Fitting a minibinder to the helices of an HdeA/HdeB family protein

The surface this binder covers is mostly helical, with aromatic rings and methionines lying among glutamines and serines. It belongs to an HdeA/HdeB family protein from Hyphomicrobiales, and the 83-residue minibinder meets it with its first and third helices. All structures and outcomes here are computed, with binding effects predicted from modelled interfaces rather than measured.

Target sequence: MFFRNALVAATVSFSAFAAHAADPIGIPACDDFLTKYEACISGKVPEAQKSMFQGQIDQMRKSWTDLAKNPQTKPSMEAMCKSSSDQMKTAVSAYGCTF

Starting binder: DAFLLFIQLNLILLQAMANLAPGGDLEELYKKYKKRIKKLAEKIMNSDDPEENPEKFNKEVQKFQEEFLKKKAKKAKKKKKSD

The two are predicted to dock like this:
């Protein structure tokens, strides 16, 4: 049973990817929220209207990056992004978003 | 259709902030921005300024999040001094 760590060897491929393909916020809950939000928009919004949401996401990412660098606001960002994810989960279910 | 979704998702981001600090100055800040965002949402629904409305809407949400977190941090500092 303790030899089920064969998946650890697959992490070598993990290093082959560019870990900085998108500028991460550096707050796990915030990066997770943006990933899910982008996926929902990509899957449910018609192509002609996606640019509006992508612009919003880009502006949010920039704003949240600045807040994460500020030691006064950084401690609250995990909770903010977690609350946003909880609220988004309910709303995207109503709009038929899937993961 | 997509404008309605865009509006509702951004209102949810505002609501998420209110859930972190119910009552007091932070709730008043939330109500102030909710009113502004609701007016911008009405402009989007009327489609008078399609190229500007998403940008203005998003900027107000970001402004709120920034002001909210900064005010929250200031209140935490004042509580520390009152101990």
């Amino acid at each position: 049973m303790f030899f089920r760590n064969a998946l650890v060897a697959a992490t070598v491929s993990f290093s082959a990817f560019a870990a900085h393909a998108a500028d991460p916020i550096g707050i796990p809950a915030c990066d997770d929220f943006l990933t899910k939000y982008e996926a929902c928009i990509s899957g449910k919004v018609p192509e002609a209207q996606k640019s509006m949401f992508q612009g919003q996401i880009d502006q949010m990412r920039k704003s949240w990056t600045d807040l994460a660098k500020n030691p006064q606001t950084k401690p609250s960002m995990e909770a903010m992004c977690k609350s946003s994810s909880d609220q988004m989960k309910t709303a995207v279910s109503a709009y038929g978003c899937t993961f | 259709d997509a404008f309605l979704l865009f509006i509702q998702l951004n209102l949810i981001l505002l609501q998420a902030m209110a859930n972190l600090a119910p009552g007091g100055d932070l709730e008043e800040l939330y109500k102030k921005y909710k009113k502004r965002i609701k007016k911008l949402a009405e402009k989007i629904m009327n489609s008078d300024d399609p190229e500007e409305n998403p940008e203005k809407f998003n900027k107000e949400v970001q402004k709120f999040q920034e002001e909210f977190l900064k005010k929250k941090a200031k209140k935490a500092k004042k509580k520390k001094k009152s101990d």

Each trial mutates the parent, meaning the best design so far, and is compared with it. Target residues are always labelled as such, and all others belong to the binder.

What do F3Y and Q65N do together? F3, in helix 1, rests against target M52, while Q65, in helix 3, hydrogen bonds to target W64.

Prediction: The variant is expected to be a far weaker binder, and the parent stays. No reliable bound arrangement emerges. Asparagine may be too short to reach the tryptophan, or the tyrosine hydroxyl may fit poorly, but the two effects cannot be separated.

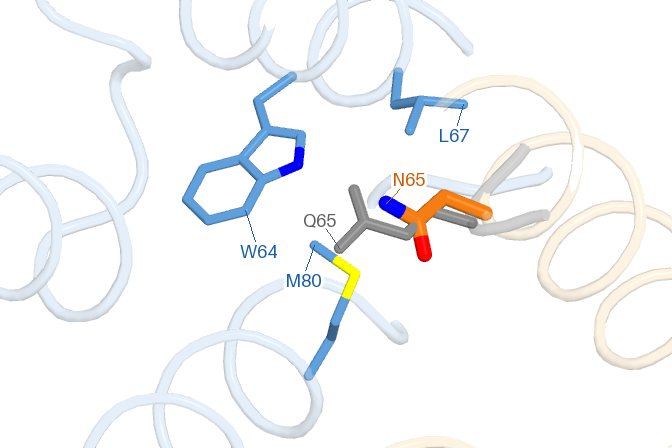
Q65N overlaid on the parent's pose near target W64, L67 and M80, with the old side chain gray, the new one orange and target residues blue. Only one of the repeated predictions is pictured each time, with dashes for its possible hydrogen bonds; a bond that most other predictions lack is treated as absent in the text.

How does I12T fare? This helix 1 isoleucine lies against target Q87 and A91.

Prediction: The modelled interaction gets stronger, and I12T is carried forward. Threonine keeps both neighbors and adds target M88, while L5 gains target V92 and L9 gains target F53. A smaller branched side chain may let the helix settle closer.

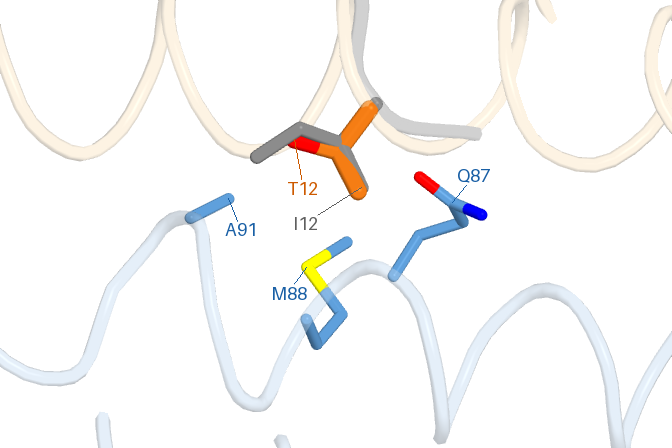
I12T beside target Q87, M88 and A91.

What happens with L69S? In the parent, this helix 3 leucine touches target T73.

Prediction: The predicted affinity decreases sharply, so leucine stays. The variant cannot be placed on the target with confidence. Small, polar serine probably removes nonpolar bulk that helps seat helix 3.

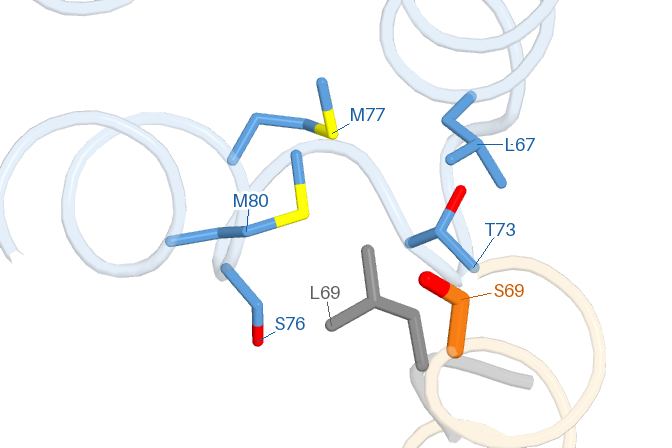
L69S overlaid on the parent's pose, with target L67, T73, S76, M77 and M80.

What about A16S with Q62Y? A16, in helix 1, nestles among target S83, S84 and Q87, with a backbone hydrogen bond to the first. Q62, in helix 3, touches target Q59 and S63.

Prediction: This is expected to be a weaker binder, and the pair is dropped. Serine adds a hydrogen bond to target S84 and tyrosine reaches target M60, but Q65 loses target M80. Despite the added contacts, either larger side chain may disturb a close fit.

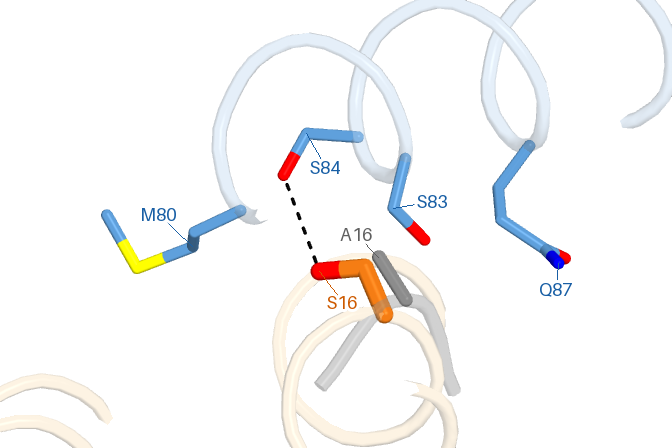
A16S among target M80, S83, S84 and Q87.

Do T12M and K72T change the fit? T12 contacts target Q87, M88 and A91, while K72, in helix 3, only grazes target S76.

Prediction: The predicted affinity is about the same, and the parent stays. The binder shifts, with M12 losing target A91 and T72 making a backbone hydrogen bond to target N70. Elsewhere, L13 trades target M88 for target W64, among other gains and losses that may cancel out.

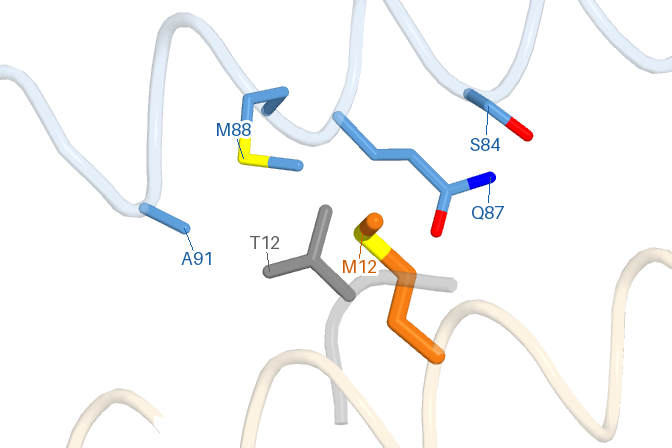
T12M with target S84, Q87, M88 and A91.

What does K72Y do? The lysine it replaces makes only glancing contact with target S76.

Prediction: The predicted affinity increases, and K72Y joins the parent. Tyrosine lies against target S76, and Q8 gains a hydrogen bond to the backbone of target A91, although L5 and A73 lose target V92 and Q72, respectively. A rigid ring plausibly offers a steadier surface than flexible lysine.

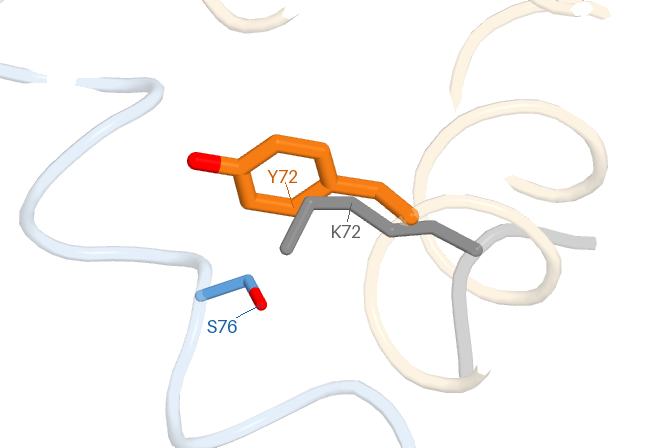
K72Y next to target S76.

How do F57M and E66K play out in helix 3? F57 has no lasting contact with the target, and E66 leans on target L67.

Prediction: The variant is expected to be a stronger binder, and both mutations are kept. M57 stays off the interface, K66 still meets target L67, and Q8 loses its new hydrogen bond. These contacts do not explain the gain.

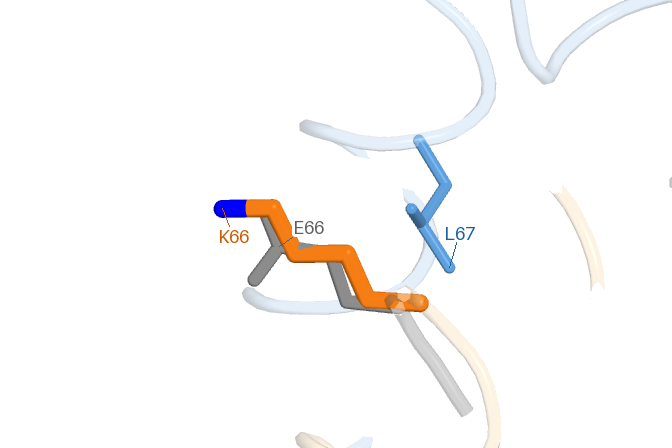
E66K beside target L67.

What follows from combining N19K, Q62D and K75V? N19, in helix 1, brushes target S83 and Q87. In helix 3, Q62 touches target Q59 and S63, and K75 has no regular target partner.

Prediction: The modelled interaction gets much weaker, and none is kept. There is no dependable pose to inspect. Two of the mutations put charges at the interface, which could be costly, but this trial cannot single out either.

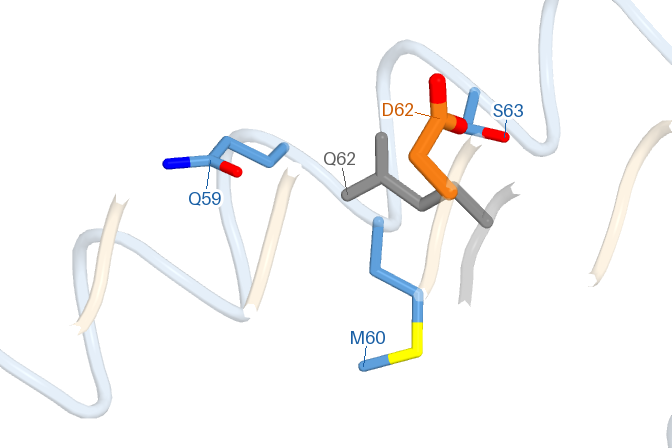
Q62D overlaid on the parent's pose near target Q59, M60 and S63.

And N19K alone? The asparagine sits at the edge of the contact area, just reaching target S83 and Q87.

Prediction: The predicted affinity again decreases steeply, with no convincing bound pose, and N19 stays. This mutation could account for the previous result, though that does not clear its companions. Lysine's length or charge may be hard to accommodate here, so a light contact need not mean a tolerant position.

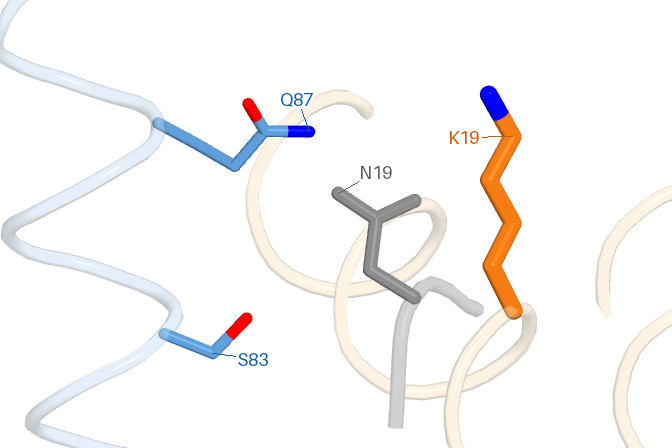
N19K overlaid on the parent's pose, with target S83 and Q87.

Does M17L make a difference? This helix 1 methionine rests on target M80.

Prediction: The modelled interaction is essentially unchanged, and the parent keeps M17. Leucine touches the same target methionine, suggesting that either hydrophobic side chain can do the job.

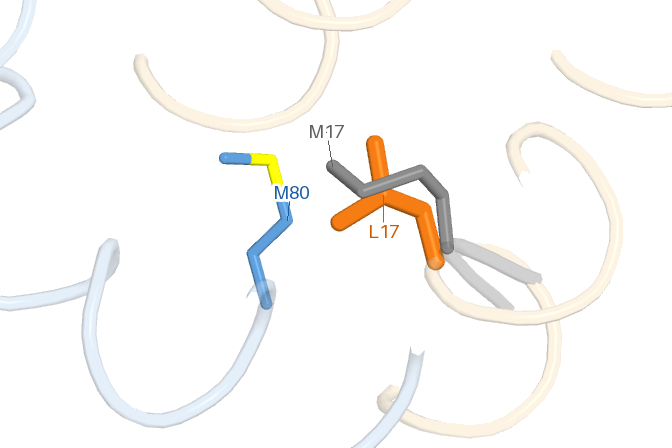
M17L against target M80.

What is the effect of L69K? In the current parent, the leucine contacts target T73, S76 and M80.

Prediction: The variant is expected to be a much weaker binder and is set aside. The binder moves, and lysine forms a salt bridge with target D66. Helix 1 gains some contacts, but L9, T12 and L13 lose target F53, A91 and M88, respectively. Together with L69S, this suggests that position 69 needs hydrophobic packing that a salt bridge cannot replace.

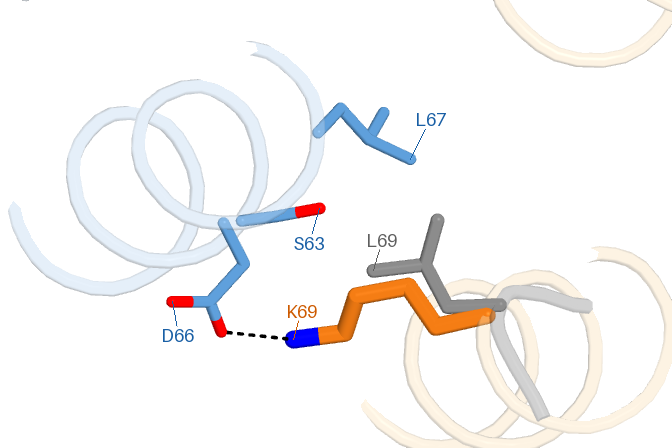
L69K near target S63, D66 and L67, with the parent overlaid on the variant's pose.

How does the binder respond to L5A and N58F? L5, in helix 1, touches the rings of target F53 and Y95, and N58, in helix 3, meets target Q56.

Prediction: The modelled interaction gets far weaker, leaving the parent in place. No trustworthy pose is found. Alanine may leave a gap beside the aromatic rings, or phenylalanine may crowd a polar spot, or both.

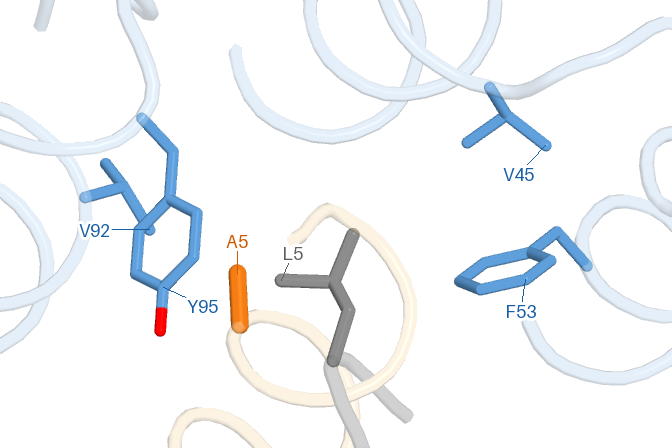
L5A with target V45, F53, V92 and Y95.

What if helix 1 takes L5F, L9Y and Q15M? L5 contacts target F53 and Y95, L9 sits against target Y37, F53 and M88, and Q15 skims target Q87.

Prediction: The predicted affinity decreases, and the set is dropped. F5 additionally reaches target Y37, C40, V45 and V92. Y9 gains target F33 and Q56 but loses target F53, while M15 still hardly meets target Q87. The rings touch more of the target, yet may fit it less comfortably than the leucines.

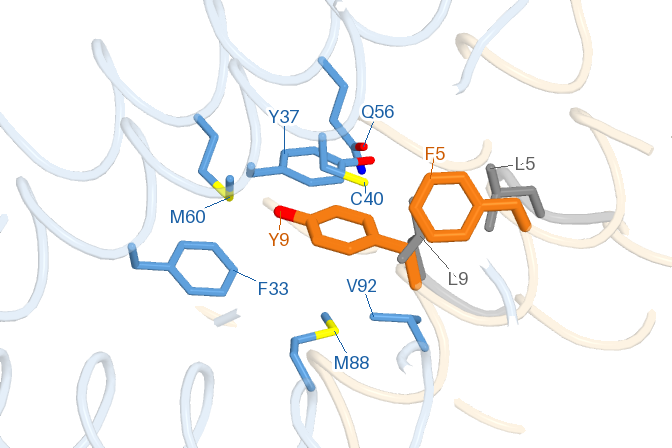
L5F and L9Y among target F33, Y37, C40, Q56, M88 and V92.

What comes of K70I and K71L in helix 3? K70 lies against target Q72, in a loop, while K71 makes no consistent target contact.

Prediction: The modelled interaction gets stronger, and both enter the parent. I70 now rests on target T73, L71 stays off the interface, N58 gains target Q59, and A2 loses target F53. Isoleucine may suit the threonine's methyl group, and leucine may favor the helix, but neither is tested alone.

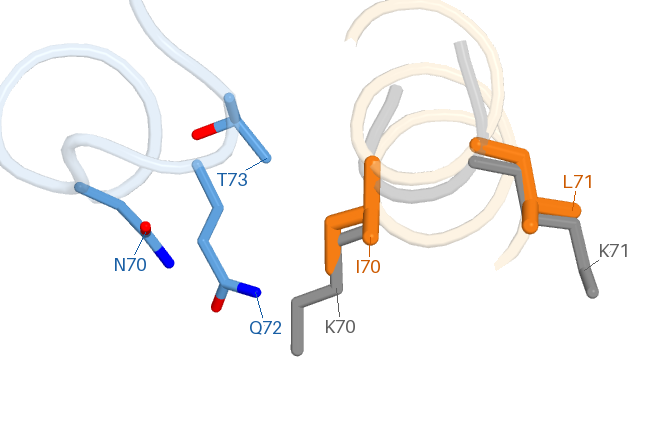
K70I and K71L near target N70, Q72 and T73.

How do L5F and L9Y fare in this parent, without Q15M? L5 still touches target F53 and Y95, and L9 target Y37, F53 and M88.

Prediction: This too is expected to be a weaker binder, so the leucines remain. The rings spread much as before, with F5 also reaching target I41, while N58 loses target Q59 and I70 loses target T73. The decline does not require Q15M. Extra bulk on helix 1 may unsettle helix 3, though either ring could be responsible.

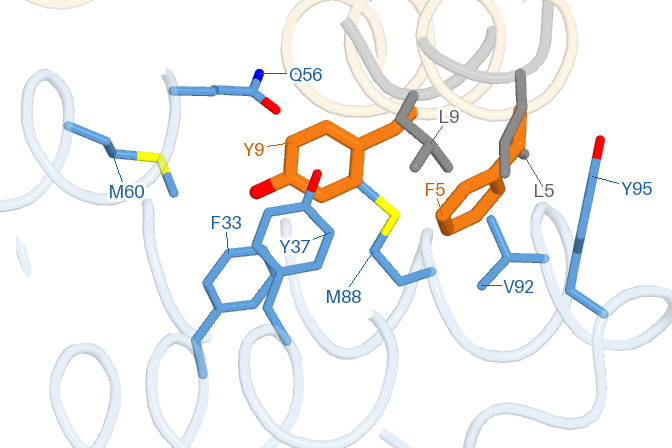
L5F and L9Y with target F33, Y37, Q56, M88, V92 and Y95.

What do P22D, A73F and K80A bring? A73, in helix 3, lightly touches target Q72 and S76. Neither P22, in a loop, nor K80, late in helix 3, holds a target contact.

Prediction: The predicted affinity increases, and all three are carried forward. F73 lies against target Q72 and P75, and A2 regains target F53. An aromatic ring against proline is a plausible source of the gain, although D22 and A80 could contribute from outside the interface.

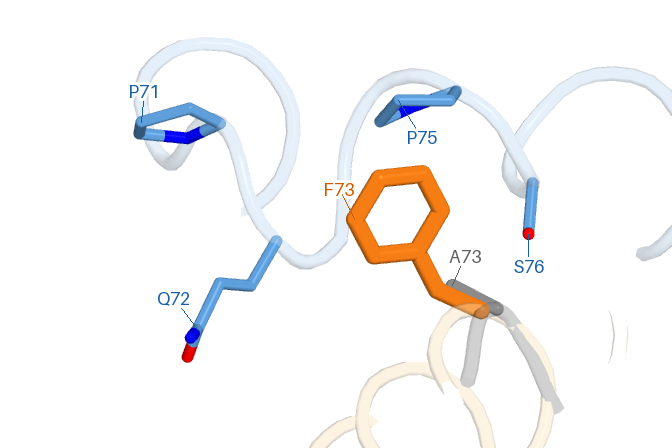
A73F beside target P71, Q72, P75 and S76.

Where do A2L and E28K lead? A2, at the start of helix 1, touches target Q49 and F53, while E28, in helix 2, has no stable target contact.

Prediction: The modelled interaction gets weaker, and the parent stands. Leucine adds target V45, and K28 remains off the interface. The contacts give no clear cause, though crowding at position 2 or the charge reversal could matter.

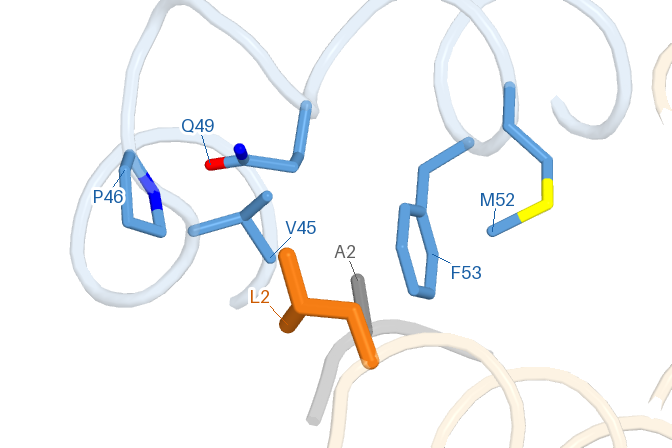
A2L with target V45, P46, Q49, M52 and F53.

What happens when A2L, M17L and N19K come together? A2 meets target Q49 and F53, M17 rests on target M80, and N19 now hydrogen bonds to target Q87.

Prediction: The predicted affinity decreases greatly, and the variant, which has no reliable pose, is dropped. N19K is the likeliest cause, given its earlier effect alone and the asparagine hydrogen bond it would remove, but A2L may add to the loss.

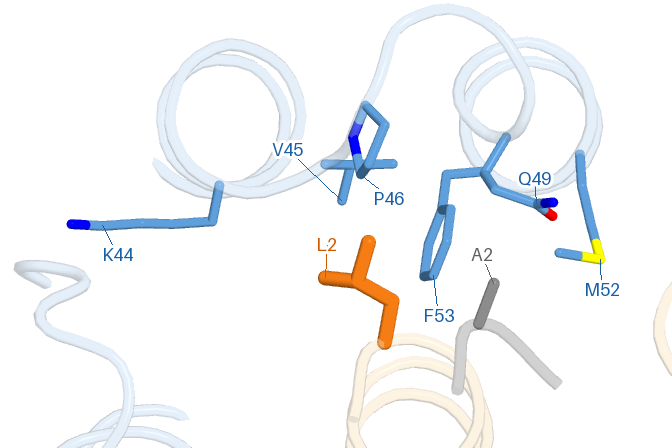
A2L near target K44, V45, Q49, M52 and F53.

The best design overall carries I12T, P22D, F57M, E66K, K70I, K71L, K72Y, A73F and K80A. Its interface is modelled with confidence, and it is expected to be a far stronger binder than the starting design.

Final binder: DAFLLFIQLNLTLLQAMANLADGGDLEELYKKYKKRIKKLAEKIMNSDDPEENPEKMNKEVQKFQKEFLILYFKKAKKKAKSD

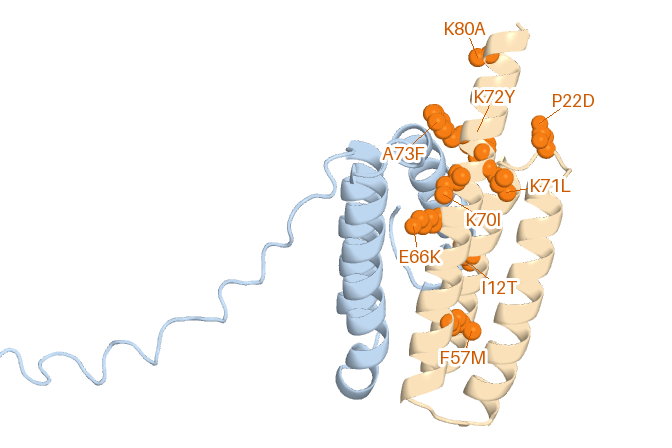
The final complex, with the target pale blue, the binder pale orange and side chains that differ from the start shown as orange spheres.

On helix 1, the predictions favor a close fit over added bulk. L5, F6, L9 and L13 cover the hydrophobic patch formed by target F33, Y37, F53, M88 and Y95, and leucines at 5 and 9 do better than the aromatic pair. Threonine is preferred to isoleucine at 12, and either methionine or leucine serves at 17. Neutral amides supply hydrogen bonds, from N10, N19 and Q65 to target Q56, Q87 and W64, respectively.

On helix 3, the predictions favor leucine at 69, against target T73, S76 and M80, and tyrosine at 72. Isoleucine at 70 and phenylalanine at 73 extend that packing, although each arrives with other mutations. The clearest things to avoid are lysine at 19 and serine or lysine at 69. The pairs F3Y with Q65N and L5A with N58F are also strongly disfavored, and a side chain that merely touches more of this target is no guarantee of higher predicted affinity.